The starting design was a 76-residue, three-helix minibinder that sat with its first two helices against a putative RNA-associated protein (SDO1, SBDS) from Nitrososphaerota, possibly a single domain of it.

Target sequence: MPHPPLRIELAMKDGRVSIDPQKNVDVQVNDIVDKLRSIIALKSENLQLEITIPAQYASQSYSVLKSVGSLKKEEWQNNGSLKAILEIPAAARPNVIDRLGSITKGSATVEVMK

Starting design: SREDRVIRNLERFADRFIRLIETDPNEAAIIGLVILFRDAGRLVRRMRSRRVRRVYRRLLRRVERALRERRRRAAR

Structure prediction before any mutation:
């Protein structure tokens, strides 16, 4: 299992977070707190996506949804279209959107739930 | 002077970090603040000032103690 402090250190290096005691403290602390919160939220945040897929692509898209995340709800409409709620890591969102767009020729809709 | 400015800023960083360590619910962020303060040691060493180094060591011990105290409370 990865150790939390090591993961935090690696994330901080990627974000290039540091302090300089020769410069203004208040500006730096605010910036540092914002950066740390952003880095930690990105690494640990899951998103729930509401996805609507037209009937012609619904079956094949369903297989992809099950493979890329945790499918929380699925609702097949009378016309054959699929509405789904998919939970994914925040970092995966661009990849999921690209794959669905490719499969559905841009016809799928994706909305981030709160 | 440069030394006086750095000392004041280190004290302010430590005070602000300790307050966050004591109050912020996010453990990962708190660990990050301690790592940041330790990393400032590189700049302190480059200054080659015994006065600045002595203050930095005292402040680092305070910051690290704050993390230990927070973790002790969380373990209950």
């Amino acid at each position: 299992m990865p150790h939390p402090p090591l993961r935090i250190e690696l994330a901080m290096k990627d974000g290039r977070v540091s302090i300089d005691p020769q410069k203004n403290v208040d500006v730096q602390v605010n910036d540092i707190v914002d950066k740390l919160r952003s880095i930690i939220a990105l690494k640990s945040e899951n998103l729930q996506l509401e996805i609507t897929i037209p009937a012609q692509y619904a079956s094949q898209s369903y297989s992809v949804l099950k493979s890329v995340g945790s499918l929380k709800k699925e609702e097949w409409q009378n016309n054959g279209s699929l509405k789904a709620i998919l939970e994914i890591p925040a970092a995966a969102r661009p990849n999921v959107i690209d794959r669905l767009g490719s499969i559905t020729k841009g016809s799928a809709t994706v909305e981030v739930m709160k | 002077s440069r030394e006086d400015r750095v000392i004041r800023n280190l004290e302010r960083f430590a005070d602000r970090f300790i307050r966050l360590i004591e109050t912020d619910p996010n453990e990962a962020a708190i660990i990050g603040l301690v790592i940041l303060f330790r990393d400032a040691g590189r700049l302190v060493r480059r200054m080659r000032s015994r006065r600045v180094r002595r203050v930095y060591r005292r402040l680092l011990r305070r910051v690290e103690r704050a993390l230990r105290e927070r973790r002790r409370r969380a373990a209950r």

Binder helix 1 ran past the target's P21 loop and the helix after it, with F13 lying among target I19, V25, Q28 and V29. Helix 2 covered a largely hydrophobic patch that included target I8, M12, I32 and L36. Binder R12 and R16 formed salt bridges with target D26, and binder D24 with target R37.

All structures and outcomes here were computed, and none was measured experimentally. Each trial was compared with the parent sequence, meaning the best design up to that point.

## Trial 1: R5A, F13R

This pair ranked lower than the parent sequence, and the variant could not be placed reliably on the target. Binder R5 had only grazed target P21 and Q22, whereas F13 had occupied the mostly nonpolar site around I19 and V29. Putting a charge there was the likelier problem, though the mutations were not separated.

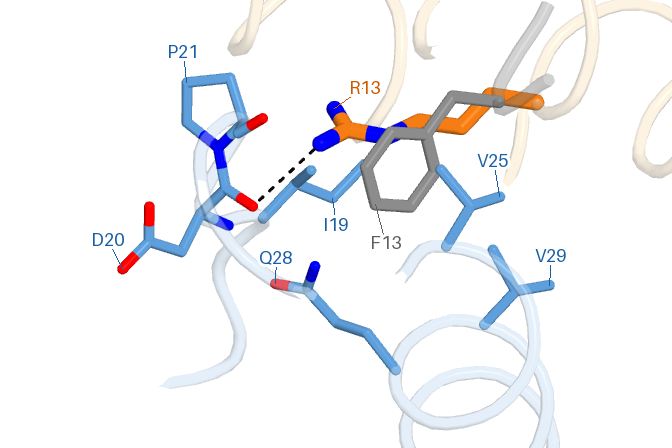
F13R beside target I19, P21, V25, Q28 and V29, with the old side chain gray, the new one orange and target residues blue. Here and below, any dashes link polar atoms that lie close in one sampled model; only those that persist from model to model count as bonds in the text.

## Trial 2: N26S, L33I

The ranking stayed about level, so the parent sequence was kept. Binder loop residue 26 lost a marginal contact with target I40, and I33 only brushed target L36, which leucine had rested against. Elsewhere, binder F17 picked up target I19 while V6 lost P21, possibly an even trade.

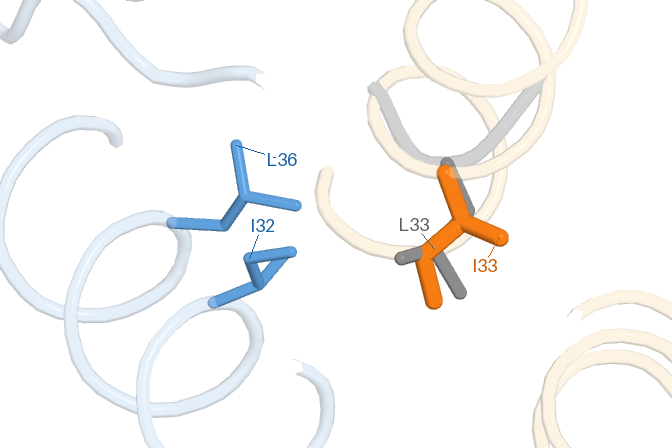
L33I near target I32 and L36.

## Trial 3: R12N, F13I, G32F

The triple mutant underperformed in silico and had no dependable binding mode. Asparagine could not keep binder R12's salt bridge to target D26, and isoleucine lacked F13's broad ring. Phenylalanine also added bulk where G32 had lain close to target I8, M12 and L36. Any of these could have been responsible.

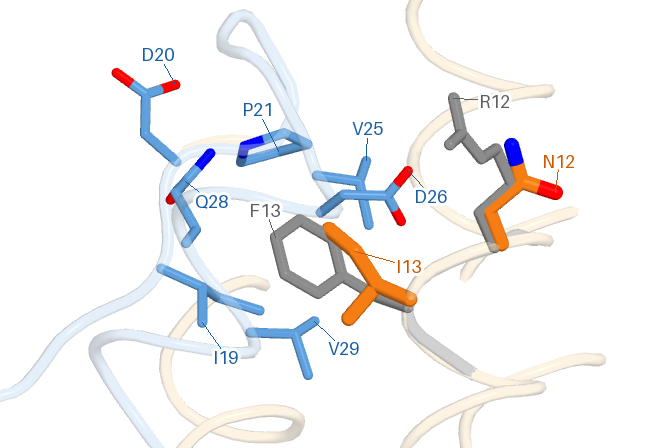
F13I and R12N laid onto the parent's pose, near target I19, V25, D26 and V29.

## Trial 4: R5E, N9Y, L33F

These mutations were predicted to destabilize the complex, and the pose became uncertain. Binder N9 had hydrogen-bonded to the backbone of target P21 and K23, which a much longer tyrosine would struggle to reproduce. The charge reversal at binder position 5 and the larger ring facing target L36 may also have contributed.

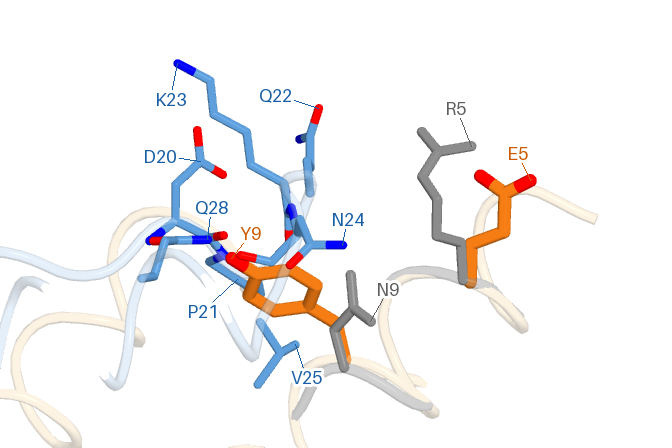
N9Y and R5E laid onto the parent's pose, beside target P21, Q22, K23 and V25.

## Trial 5: I35Q, L36T, L43K

This variant ranked higher and became the parent sequence. Binder K43 kept the contact with target P21 and added a hydrogen bond to the I19 backbone. Q35 stayed on target M12 but exchanged E9 for P4, while T36 retained only M12 from leucine's broad patch.

Binder I31 also moved from target I8 to P2 and P4, and F17 reached V29. A smaller residue 36 may have let helix 2 settle differently, but no mutation was tested alone.

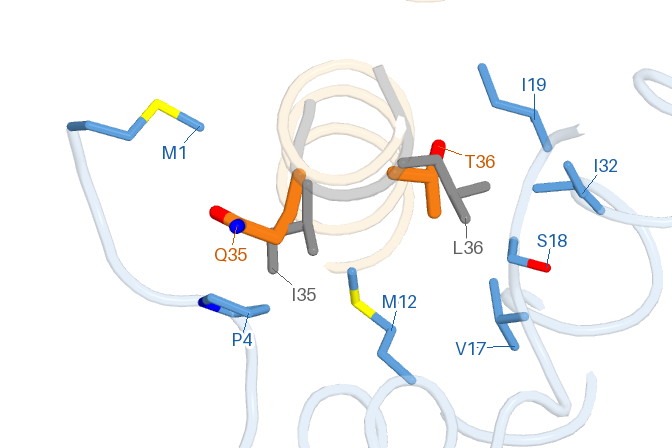
L36T and I35Q near target P4, M12, V17, I19 and I32.

## Trial 6: D24Q, T36W, R38I

Together these ranked far lower, leaving no trustworthy pose. D24Q removed the charge that paired with target R37, and R38I changed a residue touching target M1. Tryptophan at binder position 36, near target M12, plausibly crowded the middle of the interface.

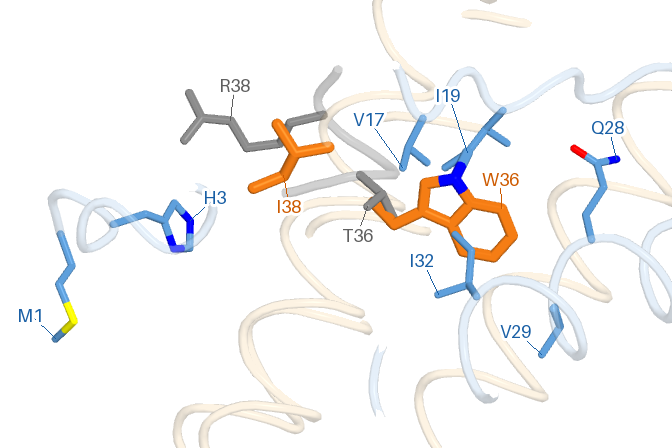
T36W and R38I with target M1, H3, V17, I19 and I32.

## Trial 7: Q35R, T36I

The double mutant underperformed the parent sequence in silico. Binder R35 formed a salt bridge with target E9, and I36 recovered the patch the original leucine had covered. However, binder I31 lost target P2 and P4, F17 lost V29, and A28 touched I8. The design seemed to slip back toward its starting arrangement, so attractive local contacts may have cost a better overall fit.

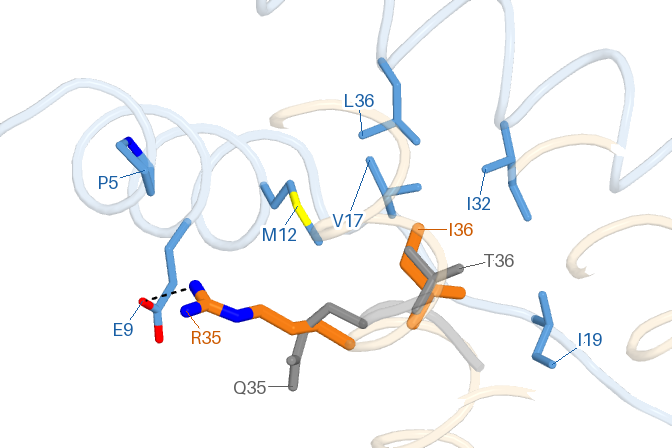
T36I and Q35R among target E9, M12, V17, I19 and I32.

## Trial 8: R38D

This charge reversal left the ranking essentially unchanged and was not carried forward. Aspartate touched target M1 as arginine had, suggesting that this contact did not depend on a positive charge.

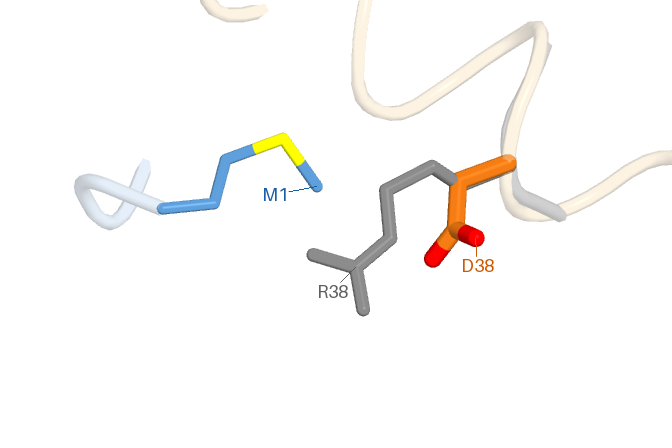
R38D next to target M1.

## Trial 9: V34Y, R71W

The pair was predicted to destabilize the complex strongly, and its placement became unreliable. Binder V34 had touched target M1, and R71 on helix 3 had touched P2. The new aromatics may have crowded the target's N-terminus or disturbed the binder's own helical packing.

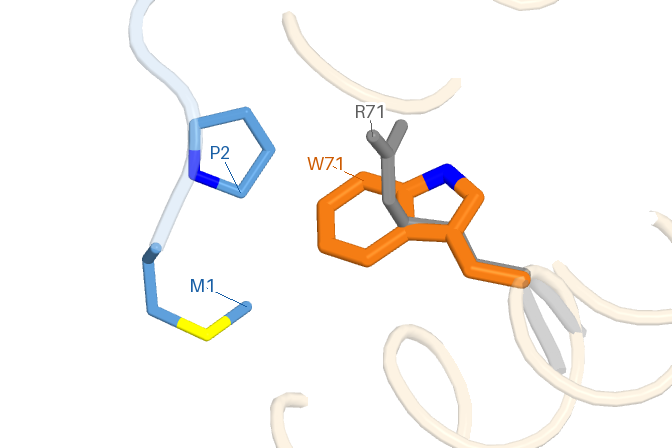
R71W beside target M1 and P2.

## Trial 10: I31M, G32W, R71F

This combination ranked lower. Binder W32 made real contact with target M12, I32 and L36, but M31 and F71 no longer held the target's N-terminal prolines. Binder A28 also lost target I40, V34 lost M1 and Q35 lost P4. The indole may have propped helix 2 away, although the other mutations could explain some of those losses.

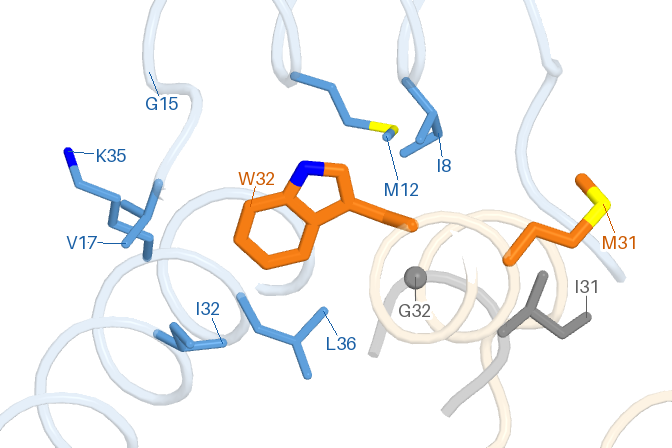
G32W and I31M near target I8, M12, I32 and L36.

## Trial 11: A29F, R76Q

The variant outperformed the parent sequence in silico and replaced it. Binder A29 had scarcely reached target L36 and I40, whereas F29 lay across V33, L36, R37 and I40. Binder F17 gained target I19 and I32, and T36 gained I32 as well. Residue 76 made no persistent target contact in either form, so the ring covering that helix face was the likely, though not isolated, cause.

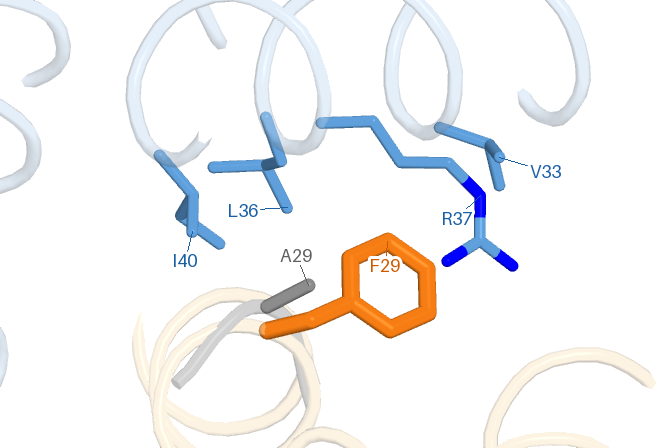
A29F against target V33, L36, R37 and I40.

## Trial 12: F37Y

Adding this hydroxyl made no appreciable difference to the ranking, and the parent sequence stayed. Both binder rings only skimmed target I19, and the hydroxyl showed no new target partner.

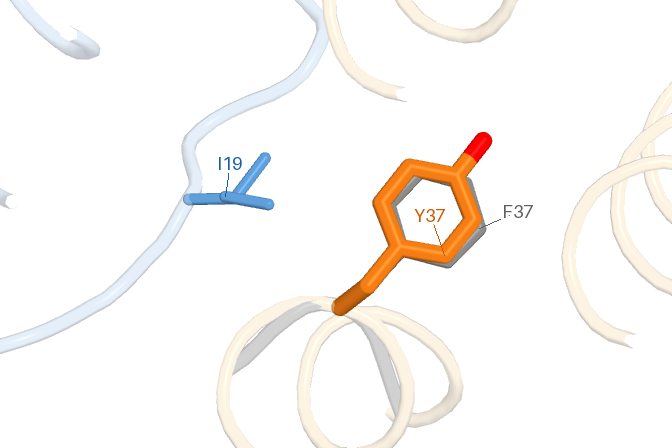
F37Y near target I19.

## Trial 13: N9F, L10M, F13S

These helix 1 mutations underperformed badly in silico, and no convincing pose emerged. Phenylalanine could not supply binder N9's side-chain hydrogen bonds, serine removed most of F13's nonpolar surface, and L10M altered a contact with target P21. Losing neighboring anchors together probably explained the large drop.

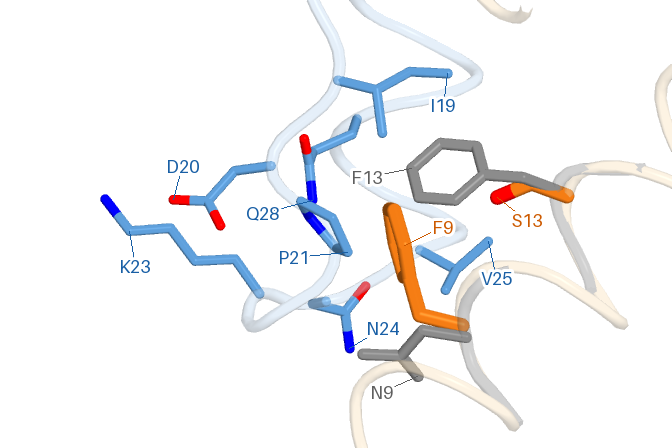
N9F and F13S laid onto the parent's pose, near target I19, P21, K23 and V25.

## Trial 14: L33E, R38M

This variant ranked far below the parent sequence and could not be docked with confidence. Binder position 38 had already tolerated aspartate, which pointed suspicion at L33E. It put a carboxylate where leucine had met target L36, a poor match for a hydrophobic surface.

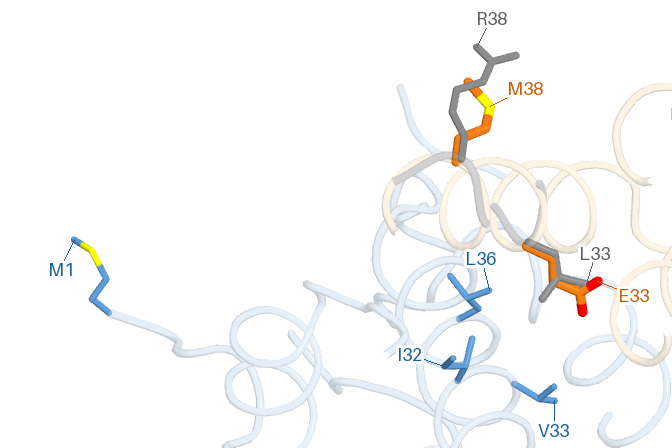
L33E and R38M with target M1, I32, V33 and L36.

## Trial 15: R16A, L33P, A40N

A large destabilization of the complex was predicted. Binder A16 still touched target V29 but lost the salt bridge to D26. P33 and N40 kept their contacts with target L36 and I19, respectively, yet binder A28 lost I40 and I31 shifted from P2 and P4 to I8. Proline may have distorted helix 2, compounding the lost charge pair.

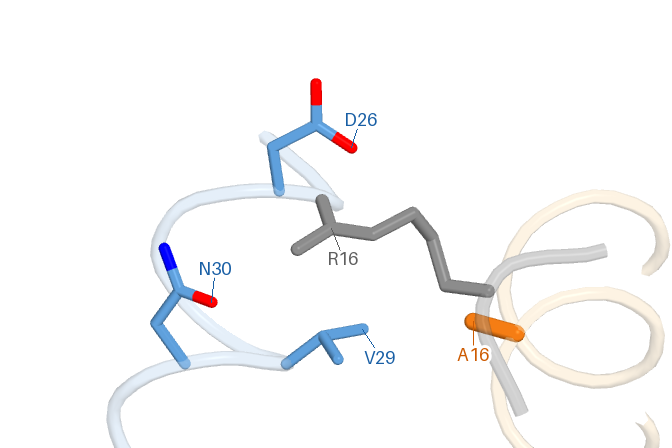
R16A beside target D26, V29 and N30.

## Trial 16: G32A

This single mutation was predicted to stabilize the complex and was kept. Glycine had only grazed target I8, M12 and L36, while alanine's methyl rested against L36. Binder I31 gained target H3, and target M1 passed from binder V34, Q35 and R38 to E64 and L67 on helix 3. Alanine probably filled a small gap, and its greater helix propensity may have helped.

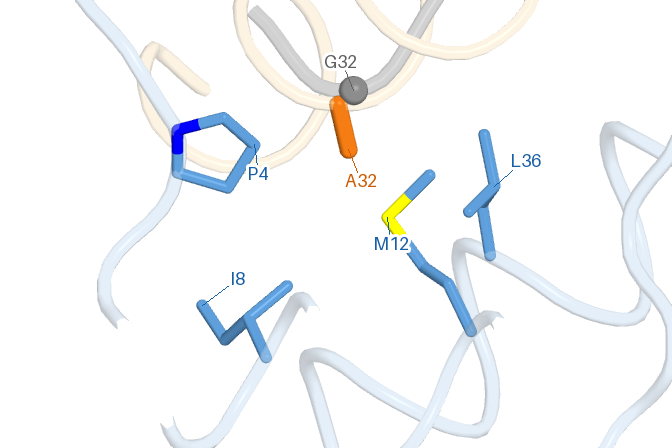
G32A among target P4, I8, M12 and L36.

## The best design and what the target wants

The best design carried A29F, G32A, I35Q, L36T, L43K and R76Q. It ranked far higher than the start, with a confidently predicted interface.

Final design: SREDRVIRNLERFADRFIRLIETDPNEAFIIALVQTFRDAGRKVRRMRSRRVRRVYRRLLRRVERALRERRRRAAQ

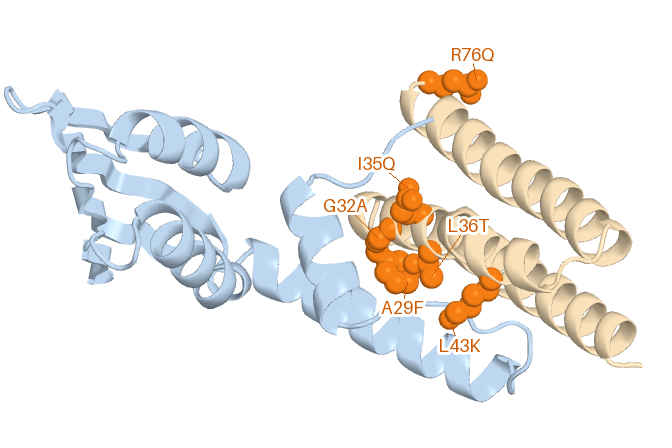
The final complex, with the target pale blue, the binder pale orange and side chains that differ from the start as orange spheres.

On binder helix 1, the predictions favored keeping N9 for hydrogen bonds to the target's loop backbone, aromatic F13 and F17 around target I19, and R16 opposite target D26. Binder D24 supplied the other salt bridge, to target R37. Variants that replaced N9, F13, R16 or D24 all ranked lower, though always with other mutations present.

On binder helix 2, they favored matching size to the available room: an aromatic at 29 across target V33 and L36, alanine at 32 and an aliphatic residue at 33. Q35, T36 and K43 were favored as a set, with lysine bonding to the target's I19 backbone. Higher-ranking designs also kept binder I31 against the target's N-terminal prolines.

The predictions argued against large aromatics at binder positions 32, 34, 36 and 71, and against charge or proline at 33, although that evidence came from combined mutations. Only G32A was shown to improve the ranking on its own, while F37Y and R38D were tolerated without predicted benefit.